An antibody against this HTH ArsR-type domain-containing protein faces a chemically mixed site. Acidic side chains lie near basic ones, and small nonpolar patches are interspersed with loops whose backbone is open to hydrogen bonding. The problem is to pair these polar groups while fitting closely around them.

Target: MPGELPHPERSDIQLTDVLFALSDPERLAITRQLADGPLDMAECHATDPNLPKSTKSHFMKVLREAGVIRNEPNGRRRILTLRRDDLDALFPGLLDSVLRD

Starting antibody Fv: VH: QVQLVQSGAEVKKPGSSVKVSCKASGGRFRSFTIGWVRQAPGQGLEWVGSVLVYYGTANYARKFQGRVTITADKSSNIAYMELTSLRFEDTAVYYCARTRLLTVDDDPNRTIGVMEVWGQGTTVTVSS VL: QSALTQPPSASGSPGQSVTISCTGTYNDIGEDYYVSWYQQHAGKVPKLMIFEDDERASGVPDRFSGSKSGNTASLTVSGLQAEDEADYYCSSSEVNSKTTVFGGGTKLTVL

A model of the two together, with the target as the first chain:
């Protein structure tokens, strides 16, 4: 069974951590893929098809620990979701600007 | 509830080409991998190839390398398989399948594909 | 040669258990390979039954189980029912591979 990963509580999410997590083009692209709802982790893709998988894994960790995404088990799968409710509550308008293309 | 609907049956002459379509509904097509599997009359399943829609990159079984092209059109949610230089042996039902990519061993660097949802099949008959 | 070998046929009586094997060459079933099983009734499309060696797909009854030991994967159907009469295919995917290989199929007859 996949294990649960740590996620910050809403009250522990800091604006500067969120902005740092989103400051990288690949992490931003990952975040934008989740705008339309959850994805299996394996189906959330880097823009560079040659990006090492360990680097992609690290990007997911940075986004999770900042409170931008959740990474949760669903059976044997890992499902990524955007923490939209938390971020909209804490930083109104931030995600809308980030997800606007 | 992903659904895949394929184009209709085709009758082709040897040496010609066939292009089978697979229209997806439900889910997010740009995140899909679409696999293609064929089954000759009275025979087993044979993997032809796949396309990872996000990148548009395809992979083919060695047997079909050079004769098959698998593509996807993100705007219409349709994947295509084109097989050229048709032979009598290419007579088969051709299935598309949504190949779900899964992480294994709770390790994001280890993935496999699983053909979870199948289209209804397209019969291609190669006859003179 | 990466062919997966299945017996061409298997049979059992209602209520019995039957096991269908899927044997690869050295590296076609093993540590970095994951096996799926598909059921196909005559004239129907294939249906995913088991993936990741032993995980049942949604809606698949508990009497279907998968296992893998060394170079052999097995599908076991317990409490055999008439509706289980079908062709069964194993497939193998190497971790991070972009390809899939199918076995030749096993025709399961319910006596």
């Amino acid at each position: 069974m996949p294990g649960e990963l740590p996620h910050p509580e809403r009250s522990d999410i800091q604006l500067t951590d969120v902005l740092f997590a989103l400051s990288d083009p690949e992490r931003l692209a990952i975040t934008r893929q989740l705008a339309d709802g959850p994805l299996d982790m394996a189906e959330c893709h880097a823009t560079d098809p040659n990006l090492p998988k360990s680097t992609k894994s690290h990007f997911m960790k940075v986004l999770r620990e900042a409170g931008v995404i959740r990474n949760e088990p669903n059976g044997r799968r890992r499902i990524l979701t955007l923490r939209r409710d938390d971020l909209d509550a804490l930083f109104p308008g931030l995600l809308d600007s980030v997800l606007r293309d | 509830q992903v659904q895949l609907v394929q184009s209709g049956a085709e009758v082709k002459k040897p040496g010609s080409s066939v292009k089978v379509s697979c229209k997806a509904s439900g889910g997010r097509f740009r995140s899909f991998t679409i696999g293609w599997v064929r089954q000759a009359p009275g025979q087993g399943l044979e993997w032809v190839g796949s396309v990872l829609v996000y990148y548009g990159t395809a992979n083919y079984a060695r047997k079909f390398q050079g004769r098959v092209t698998i593509t996807a059109d993100k705007s219409s949610n349709i994947a295509y398989m084109e097989l050229t230089s048709l032979r009598f042996e290419d007579t088969a039902v051709y299935y598309c399948a949504r190949t779900r990519l899964l992480t294994v061993d709770d390790d994001p660097n280890r993935t496999i594909g699983v053909m979870e949802v199948w289209g209804q099949g397209t019969t291609v008959t190669v006859s003179s | 040669q990466s062919a997966l070998t299945q017996p061409p046929s298997a049979s059992g009586s209602p209520g019995q258990s039957v096991t269908i094997s899927c044997t690869g060459t050295y590296n076609d079933i093993g540590e970095d390979y994951y096996v799926s099983w598909y059921q196909q009734h005559a004239g129907k499309v294939p249906k995913l039954m088991i993936f990741e060696d032993d995980e049942r797909a949604s809606g698949v009854p508990d009497r279907f189980s998968g296992s893998k030991s060394g170079n052999t994967a097995s599908l076991t159907v317990s409490g055999l029912q008439a509706e289980d009469e079908a062709d069964y295919y194993c497939s193998s995917s190497e971790v991070n591979s972009k390809t899939t290989v199918f076995g030749g199929g096993t025709k399961l007859t319910v006596l």

Antibody residues carry H: or L: for the heavy or light chain and are numbered sequentially along each; residues without a prefix belong to the target. All structures, and all verdicts on binding, come from computation rather than measurement. Each mutant is built on and compared with the reference, the best design so far, which changes only when a mutant surpasses it.

## Mutant 1

H:Y54N+H:T99S replaces a CDR-H2 tyrosine lying against Q33 and H45, and a CDR-H3 threonine that grazes E43. The pair is predicted to impair binding. No reliable pose emerges, perhaps because asparagine cannot cover the surface that the ring does.

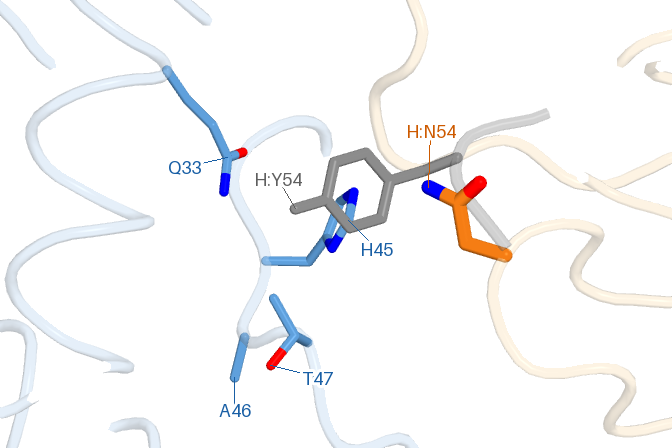
H:Y54N near Q33 and H45, with the old side chain gray, the new one orange and target residues blue. Throughout, dashed lines are the polar contacts of just the one model drawn; only those that persist from model to model count as bonds in the text.

## Mutant 2

H:R28L+H:R100L exchanges two arginines. H:R28, in CDR-H1, hydrogen-bonds to the backbone of Q33, G37 and P38, while H:R100, in CDR-H3, pairs with D40 near the like-charged R77. The change is predicted to impair binding, and the pose is uncertain. Leucine's side chain can supply neither hydrogen bonds nor charge, a plausible cause.

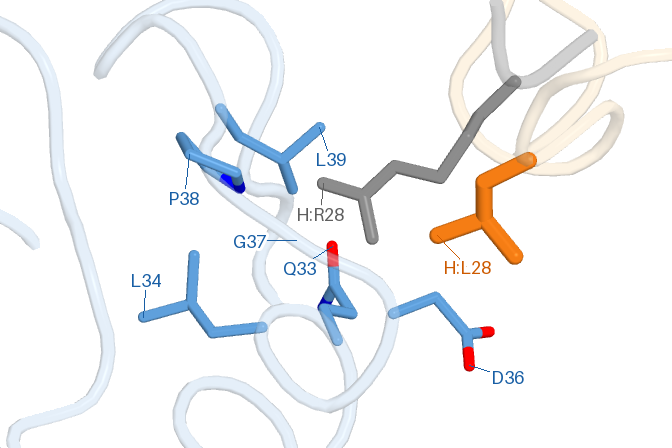
H:R28L beside Q33, G37, P38 and L39.

## Mutant 3

H:S31I+H:Y54K+H:L101H alters a serine at the edge of L39, E43 and H45, the tyrosine on Q33 and H45, and a CDR-H3 leucine that rests on A42 and E43 and bonds to E43 through its backbone. Predicted binding is impaired, with no dependable pose. Polar replacements may suit the two packing positions poorly.

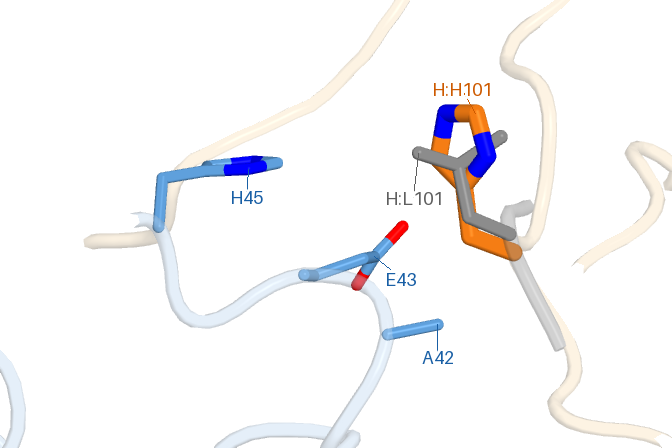
H:L101H near A42 and E43, with the mutant laid onto the earlier design's pose.

## Mutant 4

In H:L102V+H:T103G+L:E52Y, the leucine leans on R77, the threonine lies against M41 and A42, and the CDR-L2 glutamate just reaches R76. This combination is predicted to impair binding. The complex is not modelled with confidence, but lost packing, glycine's flexibility or the missing negative charge could each contribute.

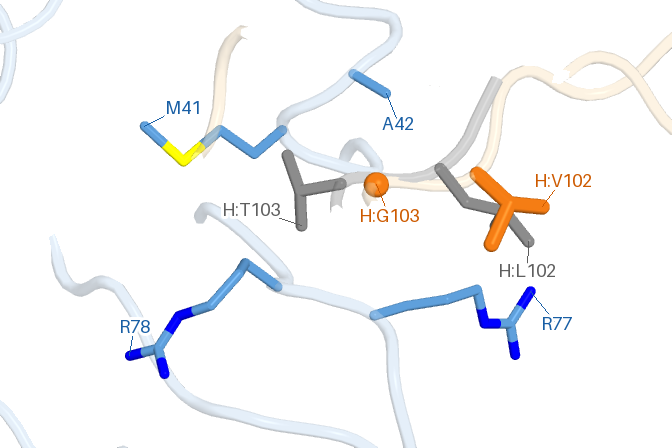
H:T103G and H:L102V near M41, A42 and R77.

## Mutant 5

H:L101V+L:E52Q shortens the leucine on A42 and E43 and neutralizes the glutamate near R76. The mutations are predicted to impair binding and leave the pose unsettled. Valine may fit less well than leucine, and glutamine gives up the charge attraction to arginine.

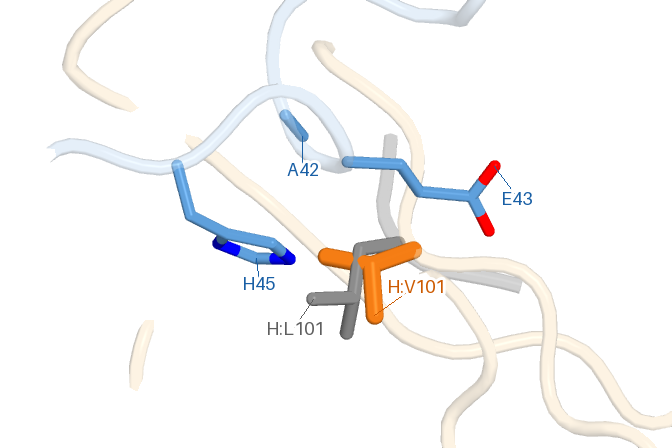
H:L101V beside A42 and E43.

## Mutant 6

H:Y55W+H:T103V changes the threonine on M41 and A42 and a CDR-H2 tyrosine that covers H45, A46 and P49 and bonds to the A46 backbone. The model predicts impaired binding, without a trustworthy pose. Both mutations remove a hydroxyl, which may matter more than the nonpolar surface they add.

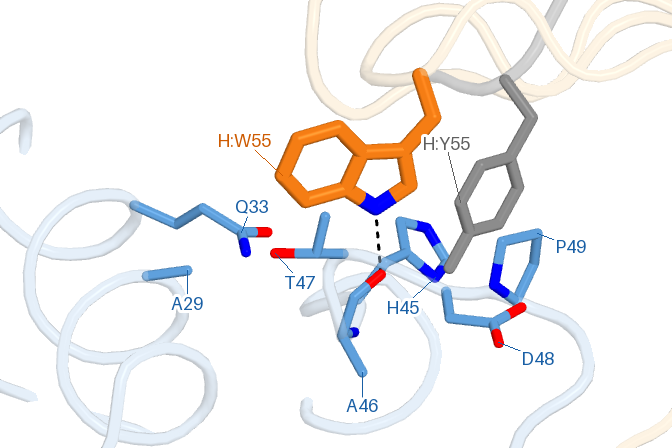
H:Y55W near H45, A46 and P49.

## Mutant 7

H:F32Q+H:D105I alters one residue in CDR-H1 and one in CDR-H3, neither in steady contact with the target. The pair is predicted to improve binding and becomes the reference.

H:I105 settles against G3, P73 and R76, forming a backbone-to-backbone hydrogen bond with R76, while H:Q32 brushes E43. Elsewhere, H:S31 engages E43 and H45, and H:R100 is no longer close to R77, although H:R98 loses its salt bridge to E43. Isoleucine probably helps by covering proline and the nonpolar stem of arginine, but its effect cannot be separated from glutamine's.

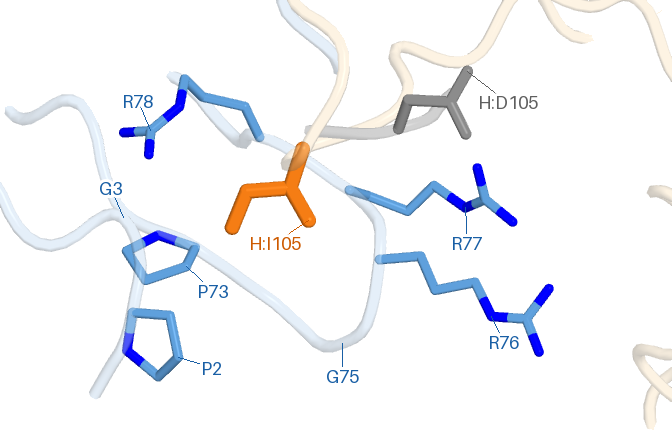
H:D105I near G3, P73 and R76, with the old binder laid onto the new pose.

## Mutant 8

L:E52D+L:N96D shortens the glutamate, now salt-bridged to R76 and R77, and charges a CDR-L3 asparagine that hydrogen-bonds to K53. The result is a predicted improvement in binding, so both mutations are carried forward. L:D52 keeps the salt bridges, whereas L:D96 has no steady partner. These contacts do not explain the gain, though longer-range attraction to K53 might contribute.

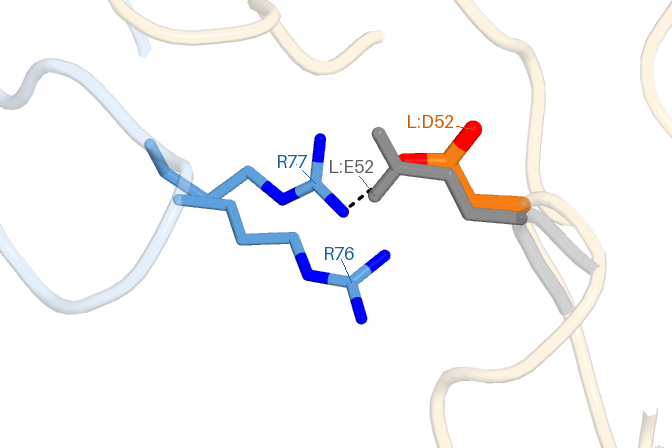
L:E52D beside R76 and R77.

## Mutant 9

H:R28Y+H:L52A replaces the arginine that bonds to the Q33 backbone and rests on L39, along with a CDR-H2 leucine skimming H45. Together they are predicted to impair binding. H:Y28 lies on G37 and L39 without the hydrogen bond, H:A52 makes no stable contact, and H:S31 and H:Q32 lose their bonds to E43. Packing alone seems a poor substitute for this polar network.

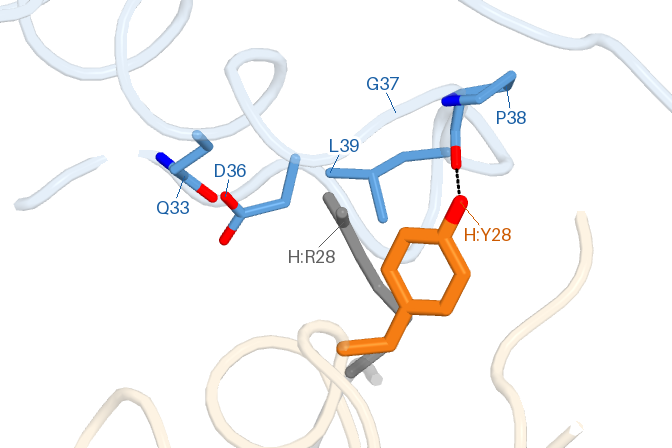
H:R28Y near Q33, G37 and L39.

## Mutant 10

H:T103S+H:V104L+H:N109D falls entirely within CDR-H3. H:T103 now hydrogen-bonds to D40, R77 and R78 while touching M41 and A42; H:V104 grazes R76 and R77; and the H:N109 backbone bonds to K53. The trio is predicted to impair binding severely, and no credible pose is found. Serine keeps the hydroxyl, so the added bulk at H:104 or charge at H:109 may be responsible.

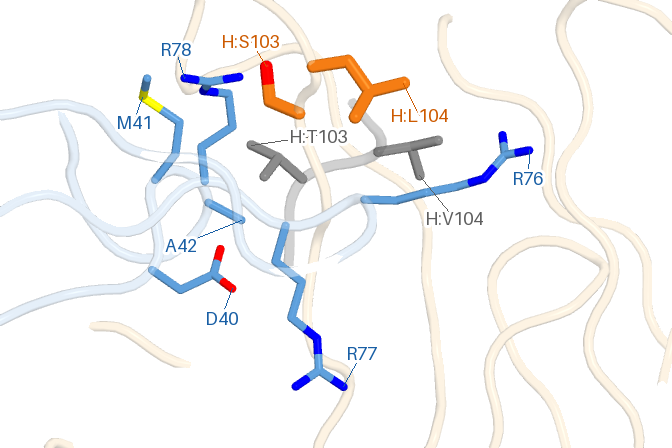
H:T103S and H:V104L near D40, R76, R77 and R78.

## Mutant 11

H:S31Y+H:L101R+H:D106G changes the serine bonded to E43 and H45, the leucine on A42 and E43, and an aspartate currently without a stable partner. Predicted binding is greatly impaired. H:Y31 touches Q33 instead, H:R101 retains only A42, and H:G106 stays unengaged. Although H:R100 gains a salt bridge to E43, the larger side chains appear to disrupt the close fit around that glutamate.

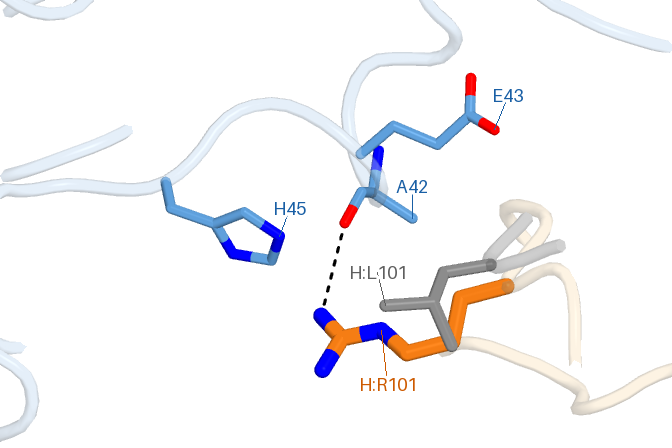
H:L101R beside A42 and E43.

## Mutant 12

H:L101Y+L:D52S puts a ring in place of the leucine on A42 and E43, and removes the acid paired with R76 and R77. This is predicted to impair binding sharply. H:Y101 merely brushes D40 and A42, without the backbone bond to E43, and L:S52 hardly reaches R76. Either loss could outweigh the new pairing of H:R100 with E43.

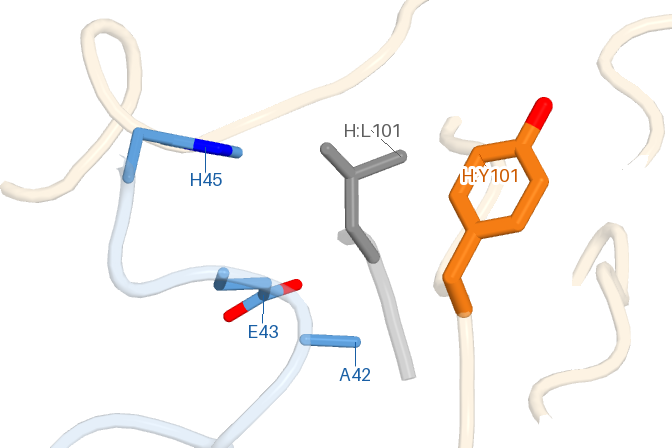
H:L101Y beside A42 and E43.

## Mutant 13

H:L101W+H:I105E enlarges the same leucine and makes the isoleucine on P73 and R76 acidic. A large impairment of binding is predicted, with no convincing pose. Tryptophan may be too bulky, and glutamate, like the original aspartate, may suit the nonpolar contact poorly despite the nearby arginines.

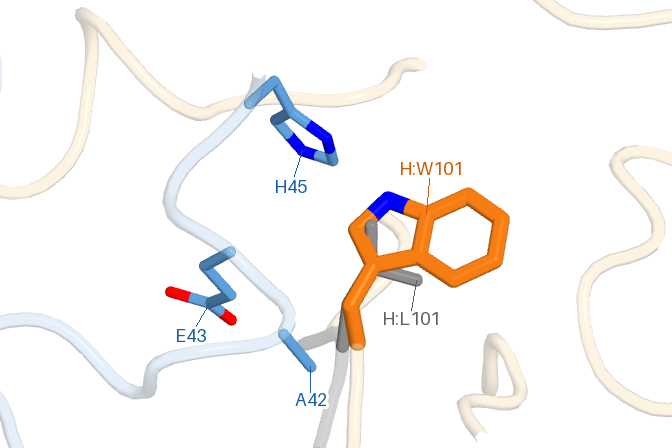
H:L101W beside A42 and E43.

## Mutant 14

H:L101M+H:L102Y+H:I112V alters the leucine on A42 and E43, its neighbor on D40 and R77, and an isoleucine at the fringe of R77. These mutations are predicted to impair binding. H:M101 keeps the backbone bond to E43 but not the packing, H:Y102 retains only R77, and H:V112 loses contact. H:Q32 also releases E43, and the H:T103 side chain releases D40, suggesting that shape matters here as well as hydrophobicity.

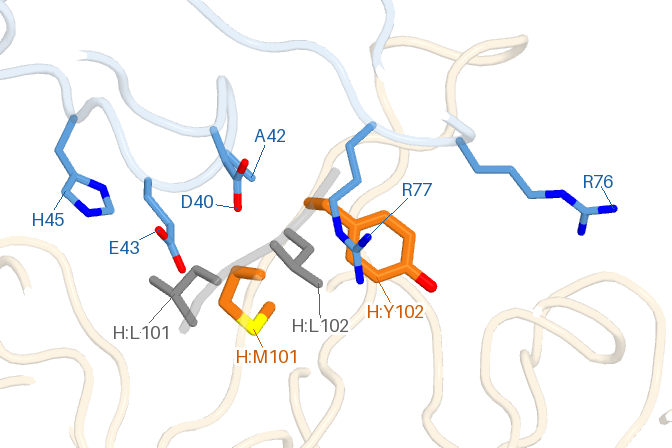
H:L101M and H:L102Y near D40, A42, E43 and R77.

## Mutant 15

H:L52N+H:T103E replaces the leucine skimming H45 and the threonine bonded to D40, R77 and R78. The pair is predicted to impair binding greatly, and its pose is unreliable. Glutamate would set a longer, negative side chain beside D40, a likely source of crowding and repulsion.

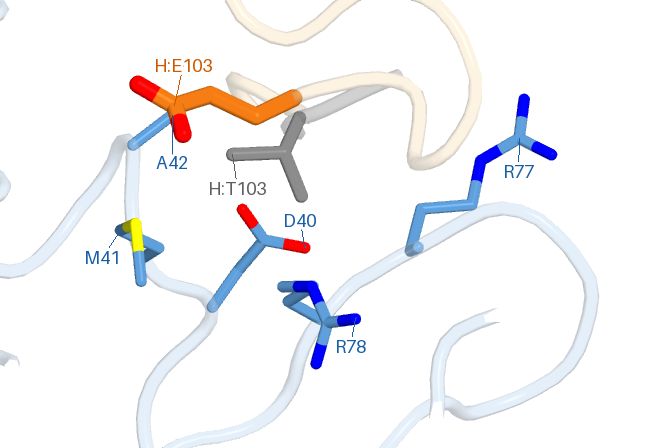
H:T103E near D40, R77 and R78.

## Mutant 16

H:T103S+H:P108E+H:E116D trims that threonine, replaces a CDR-H3 proline grazing K53, and shortens a glutamate with no steady contact. The combination is predicted to improve binding and becomes the reference.

H:S103 preserves the hydrogen bonds to D40, R77 and R78 while giving up threonine's packing. H:E108 gains a hydrogen bond to S57, a possible source of the benefit, and H:D116 remains unengaged. Serine is evidently tolerated, which points toward its companions as the trouble in mutant 10.

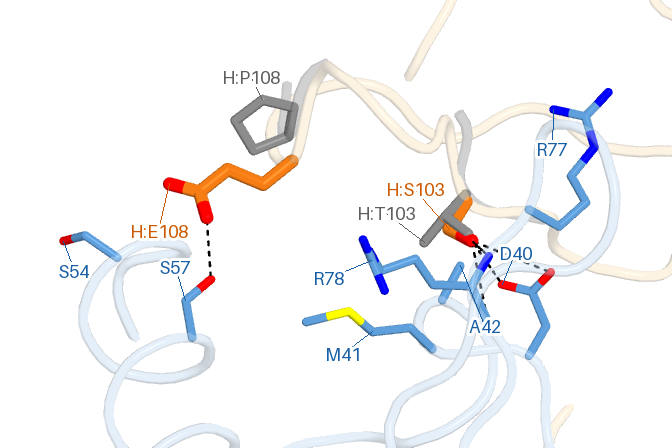
H:T103S and H:P108E near D40, S57, R77 and R78.

## What the target favors

The best design is mutant 16, carrying H:F32Q+H:T103S+H:D105I+H:P108E+H:E116D+L:E52D+L:N96D. It is predicted to bind far better than the starting antibody, with a confidently modelled interface.

Final Fv: VH: QVQLVQSGAEVKKPGSSVKVSCKASGGRFRSQTIGWVRQAPGQGLEWVGSVLVYYGTANYARKFQGRVTITADKSSNIAYMELTSLRFEDTAVYYCARTRLLSVIDDENRTIGVMDVWGQGTTVTVSS VL: QSALTQPPSASGSPGQSVTISCTGTYNDIGEDYYVSWYQQHAGKVPKLMIFDDDERASGVPDRFSGSKSGNTASLTVSGLQAEDEADYYCSSSEVDSKTTVFGGGTKLTVL

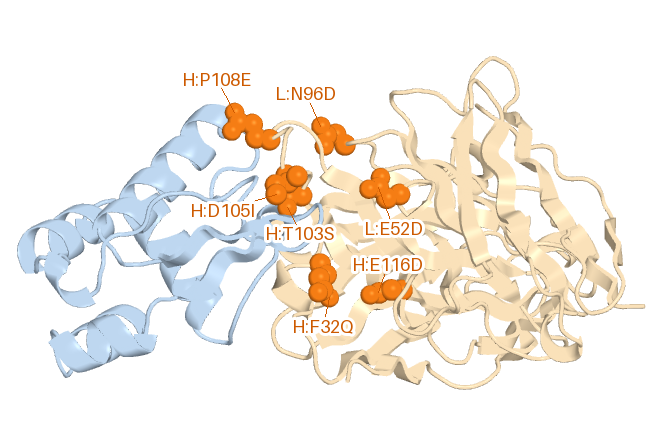
The final complex, with the target pale blue, the binder pale orange and side chains that differ from the start as orange spheres.

Because mutations were always combined, individual preferences remain inferences. The predictions favor CDR-H3 as the core of the interface: leucines at H:101 and H:102 against A42, E43 and R77, a small hydroxyl side chain at H:103 beside D40, and isoleucine at H:105 against P73 and R76.

Around that core, the final model pairs E43 with H:S31, H:Q32 and H:R100, and uses H:R28 to bond to the target backbone at Q33, G37 and P38. Tyrosines at H:54 and H:55 cover the surface around H45. Acids meet the basic and polar patches: L:D52, L:D54 and L:E55 at the R76 and R77 pair, L:D96 now salt-bridged to K53, and H:E108 at S57.

The predictions argue against replacing H:L101, either tyrosine or H:R28, adding bulk at H:31, or neutralizing L:52. They also disfavor losing the hydroxyl at H:103 and placing an acid there or at H:105, where nearby arginines alone do not appear to make a negative charge welcome.